Client: Which surface of the target does this binder cover? The target is a stretch of bird protocadherin-15: MDMNDYSPVFSKKLYRGMVAPDAVKGTVITTVSAEDQDPPGTPASRVRYKVDVVQFPYSASIFDVDENSGRVVTRVNLNEEPSTVFKLVVIAYDDGDPVKFNTTTVEIAVLQPSVIPRFTQDEYR
The starting minibinder is: SNSESDAEWARLVRRLLRRMEARGFLDELERNIKDPARTVAIMERVEKKLGETASALLKAAAKNFNRLKLKKRRRRQLKLAIKAYEIWAKAQ

Folding the sequences together gives this model.
């Protein structure tokens, strides 16, 4: 009998992406990836993605993640200042019983394409 | 932790309210909130000027109003903006 022994593991604890301030709906920002160490071909080895809607509800209302591919996309056309940085929590979960899951954070900078964003370690004093 | 995430998105809500205030939208809404047709017209202008992200933030704020720690003035402004959003969303 197969047990659900492992949670999905993201390749990074923090993903970073950039998006133009006028990006259209459906623009891919970054791709998250998680792997589950349970035996291949079992429900416990299958990984799907969803956004957490509790921790950063606004981010969850303007960004989404593809359930299968892990592509993080815009839900709406953007109209934000270039210096805005959003946080999005993405959940990777399996089909095991019990379901096991893990989370990662995606920081999304809204900026002009020619400018390198500054993230949370910027020089605010 | 919930206190850190609540503070972050309260900042986003305050920024939206400031942007709406600067363009006169909050004053327009206060004068017109009892007229659904005028409220819808104002909210269409809000979305055109401030983008779909403004509507998305108001939607999230309506669902999570009790989590937001805002001062009295901003809380009143947010209640007005949420009411306007709900009228507009119903008309869509």

Consultant: Mainly with its first and fourth helices, it covers a short target helix around Pro57 and Tyr58, the neighboring loops, and a strand carrying Phe86. The structures and binding effects, however believable, are all computed rather than measured.

Client: Would you expect changing the binder's threonine 53 to glycine to loosen its hold?

Consultant: Yes, it is predicted to loosen. Thr53, in the fourth helix, rests against the target's Leu78. Glycine has no side chain to offer, and the variant finds no reliable placement.

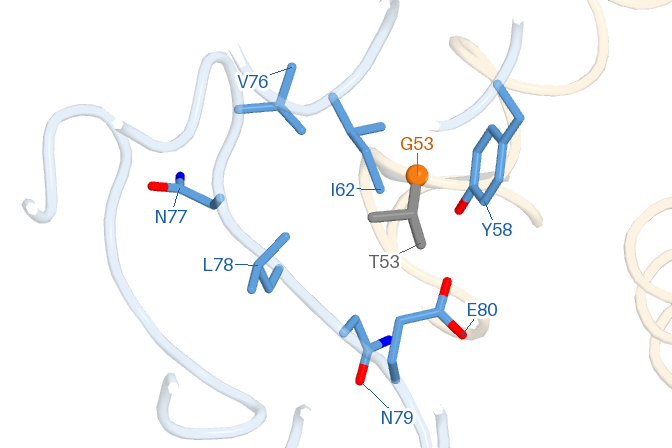
Threonine 53 to glycine, overlaid on the earlier pose near target Leu78, with the old side chain gray, the new residue orange and target residues blue. Each close-up shows one of several predicted models, with close polar atoms joined by dashes; only those that persist from model to model count as bonds in the text.

Client: Is glutamate 52 to phenylalanine predicted to strengthen or weaken binding?

Consultant: To weaken it. Glu52 lies against the target's Val76 and hydrogen-bonds to its Asn77 backbone. A phenyl ring cannot make that bond, and the docking becomes uncertain. The starting design remains the running best.

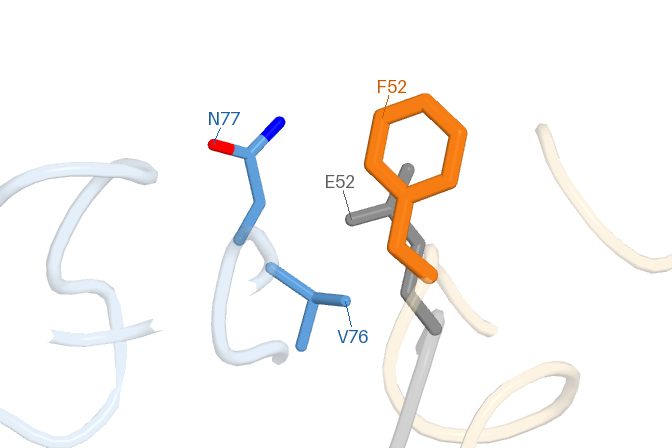
Glutamate 52 to phenylalanine, with target Val76 and Asn77.

Client: Explain what leucine 12 to histidine does to binding.

Consultant: It enhances predicted binding and becomes the running best. Both side chains reach from the first helix to the target's Tyr58 and Phe86, while binder Arg15 loses its salt bridge to target Glu80. These contacts don't explain the gain.

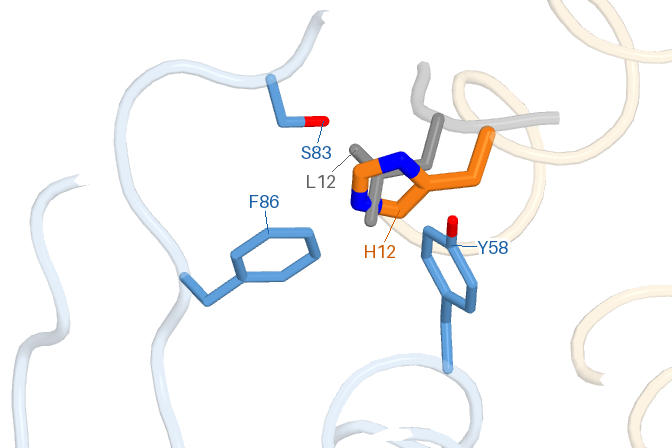
Leucine 12 to histidine, with target Tyr58 and Phe86.

Client: Would you expect alanine 56 to leucine, together with leucine 57 to glycine, to loosen the hold?

Consultant: No, the predicted hold tightens greatly, making this the running best. In the fourth helix, Ala56 only grazes the target's Ser61 and Ile62, whereas leucine nestles against both and Val76. Gly57 largely gives up leucine's contact with target Tyr58, perhaps letting the helix settle closer. Hydrogen bonds shift elsewhere and the Arg15 salt bridge returns. Neither mutation can take the credit alone.

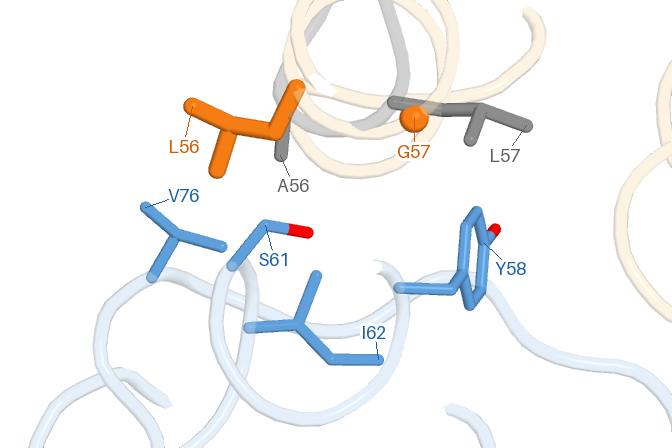
Alanine 56 to leucine and leucine 57 to glycine, with target Tyr58, Ser61, Ile62 and Val76.

Client: Is arginine 18 to leucine predicted to strengthen or weaken binding?

Consultant: To weaken it sharply. Arg18, in the first helix, forms a salt bridge with the target's Glu81, while leucine makes no lasting contact. Binder Arg15 switches from Glu80 to Glu81, so this acidic loop probably loses a positive partner overall.

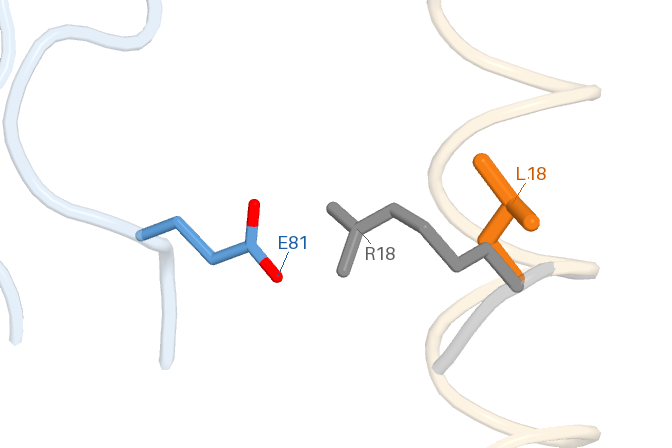
Arginine 18 to leucine, with target Glu81.

Client: Explain what leucine 56 to methionine does.

Consultant: It impairs predicted binding. Methionine keeps contact with the target's Ser61 but loses Ile62 and Val76. Branched leucine seems to fit this hydrophobic patch better than a slender, flexible chain.

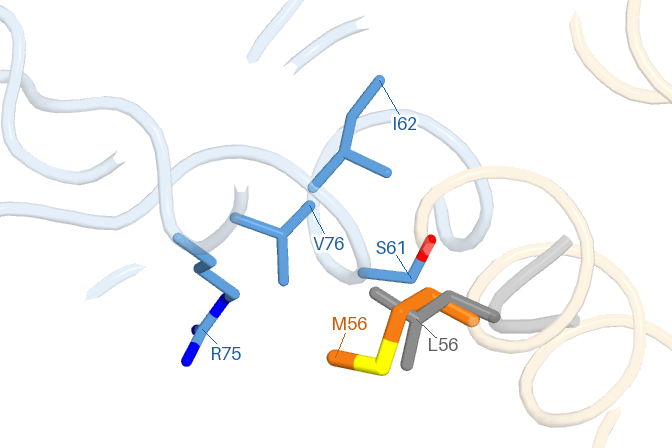
Leucine 56 to methionine, with target Ser61, Ile62 and Val76.

Client: Would you expect glycine 57 to glutamate to loosen the hold?

Consultant: Yes, severely, in the prediction. Gly57 just brushes the target's Tyr58 and Ser61, and with glutamate no dependable pose emerges. There may be little room there for a charged side chain.

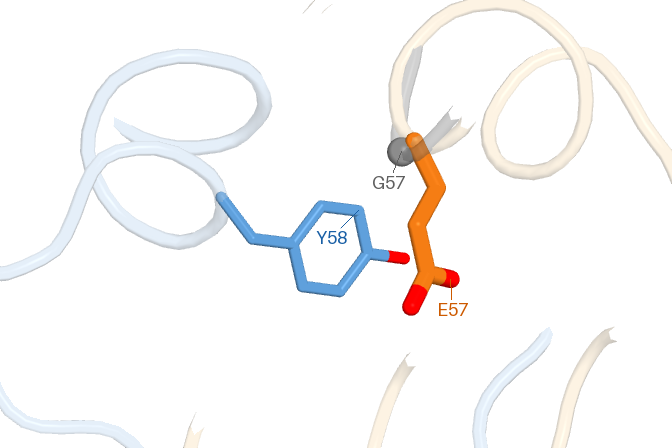
Glycine 57 to glutamate, with target Tyr58.

Client: On the current running best, is threonine 53 to glycine predicted to strengthen or weaken binding?

Consultant: To strengthen it, and the mutation is kept. Here Thr53 contacts the target's Ile62 and Leu78 and hydrogen-bonds to Glu80; glycine merely skims Tyr58, Ile62 and Val76. Lost contacts don't explain a gain, but with Leu56 and Gly57 present, less bulk may allow closer seating. The same mutation hurts the starting design, so context matters.

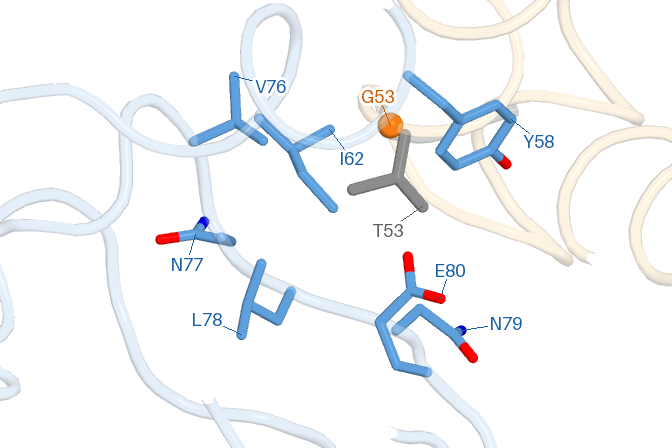
Threonine 53 to glycine, with target Tyr58, Ile62, Val76, Leu78 and Glu80.

Client: Explain what glycine 51 to leucine does.

Consultant: It badly impairs predicted binding. This loop glycine sits lightly by the target's Asn79, and leucine adds only glancing contacts. Binder Arg19 and Lys49 lose their hydrogen bonds to Asn79, and Arg19 its salt bridge to Glu81, despite a new bridge from binder Glu4 to target Lys87. The turn may need glycine's flexibility.

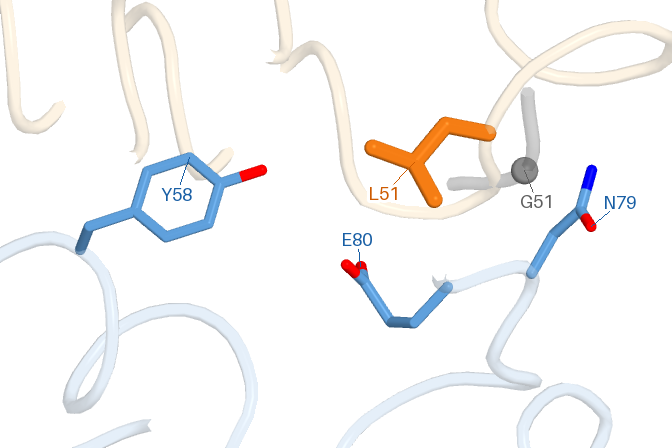
Glycine 51 to leucine, with target Tyr58, Asn79 and Glu80.

Client: Would you expect glutamate 8 to valine, with leucine 16 to phenylalanine, to loosen the hold?

Consultant: Yes, the modelled hold is far looser, with no trustworthy pose. In the first helix, Glu8 leans on the target's Phe56 and Leu16 hardly reaches its Tyr58. Either the lost charge or the added bulk could be responsible.

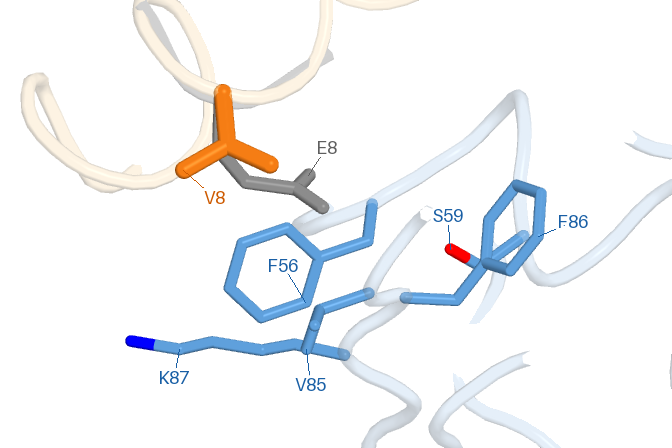
Glutamate 8 to valine, overlaid on the earlier pose near target Phe56 and Lys87.

Client: Is histidine 12 to leucine predicted to strengthen or weaken binding?

Consultant: To strengthen it, so the original residue returns in the running best. Leucine gives up histidine's hydrogen bond to the target's Val85 backbone but still meets Tyr58 and Phe86. Binder Glu8 gains a salt bridge to target Lys87, and binder Trp9 reaches Phe56, though Arg67 leaves Pro57. The reversed preference may reflect the remodelled fourth helix.

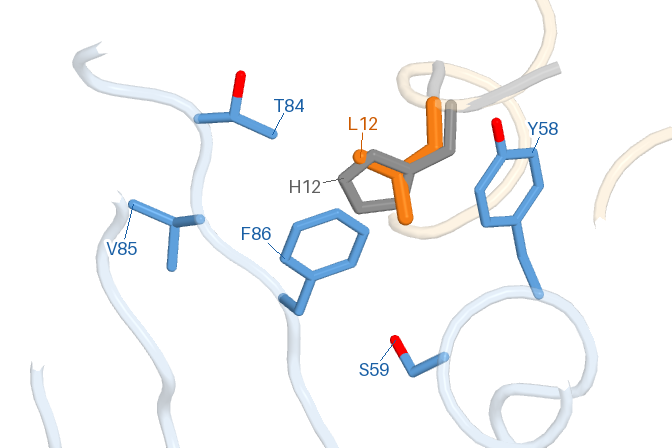
Histidine 12 to leucine, with target Tyr58, Val85 and Phe86.

Client: Explain what serine 5 to glutamine does.

Consultant: It greatly impairs predicted binding. Glutamine keeps serine's contacts with the target's Gln55 and Phe56, even adding a hydrogen bond to Gln55. But binder Glu8, Trp9 and Val13 each lose a contact, suggesting that the longer side chain props the first helix away.

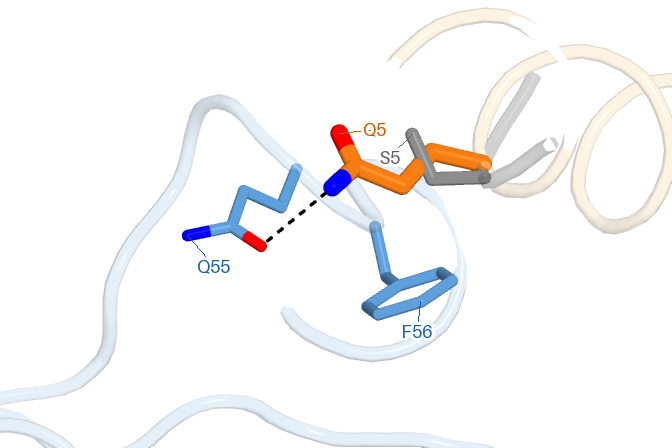
Serine 5 to glutamine, with target Gln55 and Phe56.

Client: Would you expect leucine 12 to tyrosine to loosen the hold?

Consultant: Yes, the predicted loss is large, and no convincing placement remains. The space by the target's Tyr58 and Phe86 accepts leucine or histidine, so tyrosine is probably too big.

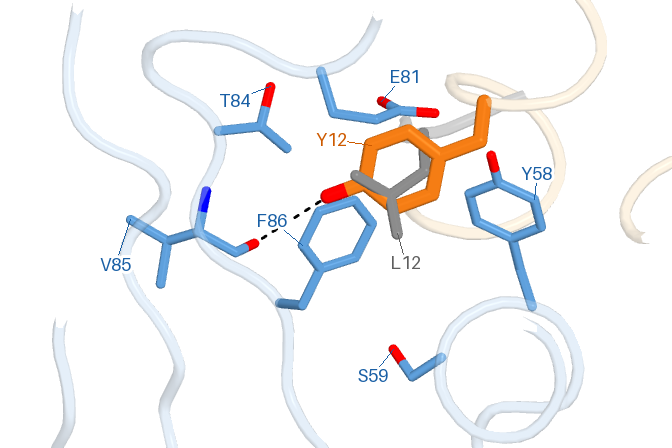
Leucine 12 to tyrosine, with target Tyr58 and Phe86.

Client: Is leucine 50 to methionine, with glycine 53 to tyrosine, predicted to strengthen or weaken binding?

Consultant: To weaken it greatly, leaving the pose unsettled. Leu50, in the third helix, only grazes the target's Asn79. A ring replacing Gly53 could crowd the target's Tyr58, Ile62 and Val76, but the two effects cannot be separated.

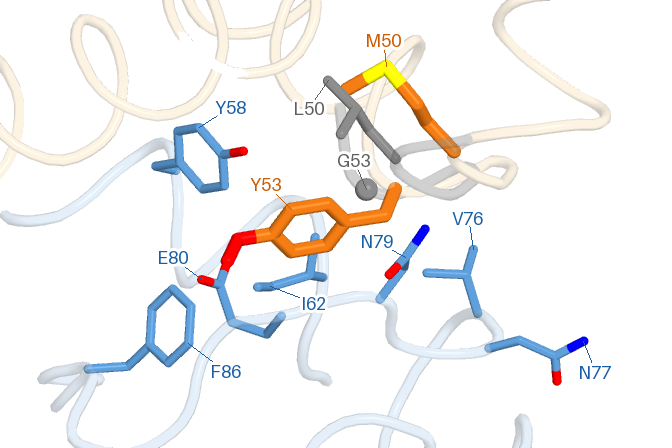
Leucine 50 to methionine and glycine 53 to tyrosine, with target Tyr58, Ile62, Val76 and Asn79.

Client: Explain what arginine 67 to tyrosine does.

Consultant: It severely impairs predicted binding. Arg67 reaches from the fourth helix to hydrogen-bond with the target's Val54 backbone. Stiffer, uncharged tyrosine presumably cannot substitute, and no reliable docking results.

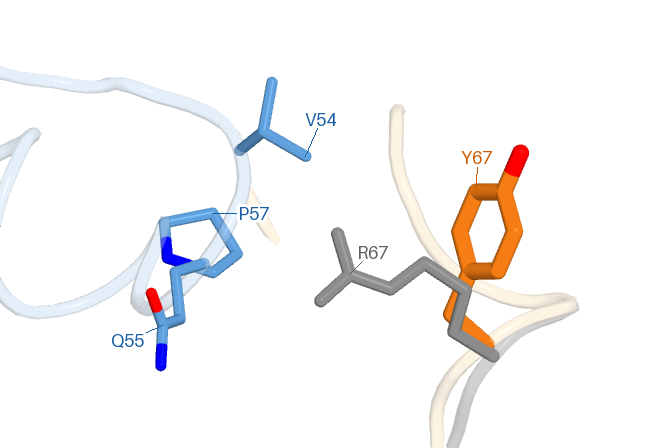
Arginine 67 to tyrosine, overlaid on the earlier pose near target Val54, Gln55 and Pro57.

Client: Would you expect leucine 56 to alanine to loosen the hold?

Consultant: Yes, the predicted hold is much looser. Alanine still touches the target's Ser61, with a backbone hydrogen bond, but abandons Ile62 and Val76. Binder Glu52 regains its bond to target Asn77, while Arg19 loses one to Asn79. This suggests that Leu56 itself matters to the interface.

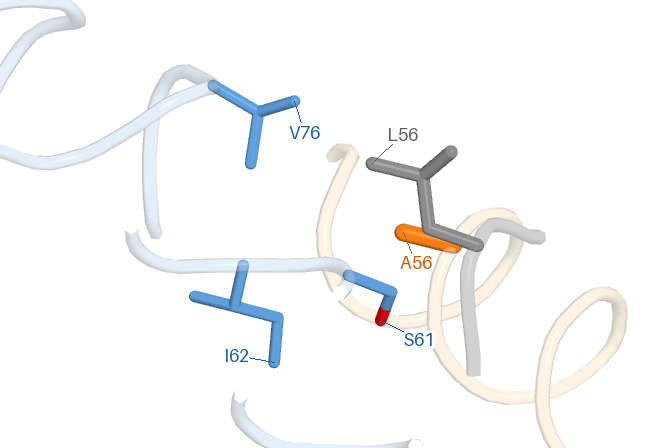
Leucine 56 to alanine, with target Ser61, Ile62 and Val76.

Client: Which design is best overall?

Consultant: The one carrying threonine 53 to glycine, alanine 56 to leucine and leucine 57 to glycine, with Leu12 restored. It has a confidently modelled interface and is predicted to bind far better than the start: SNSESDAEWARLVRRLLRRMEARGFLDELERNIKDPARTVAIMERVEKKLGEGASLGLKAAAKNFNRLKLKKRRRRQLKLAIKAYEIWAKAQ

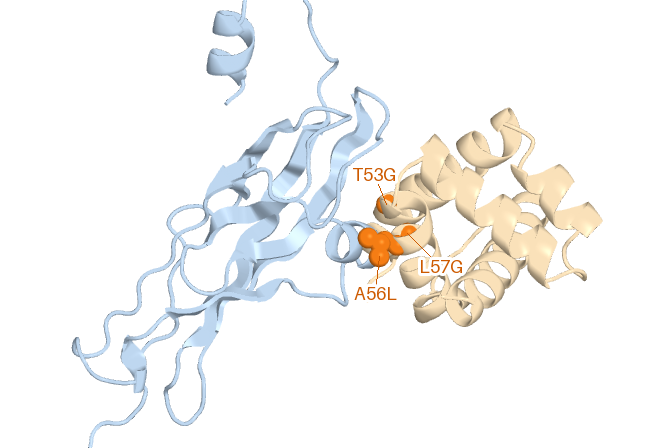
The final complex, with the target pale blue, the binder pale orange and side chains differing from the start as orange spheres.

Client: What does this target want from a binder?

Consultant: The predictions favor a close-fitting hydrophobic center: binder Leu56 against the target's Ile62 and Val76, Leu12 against its Tyr58 and Phe86, and Trp9 over its Phe56, Pro57 and Tyr58. With Leu56 in place, they favor glycine at binder positions 51, 53 and 57, and a small serine at 5.

Around the rim, they favor complementary polar groups: binder Arg15, Arg18 and Arg19 facing the target's Glu81, Glu8 facing its Lys87, and Arg67 bonding to its Val54 backbone. Avoid bulk at the tight positions, a shorter or unbranched residue at 56, and trading the rim's charges for hydrophobic groups. Judge an added hydrogen bond by what it costs the neighboring contacts.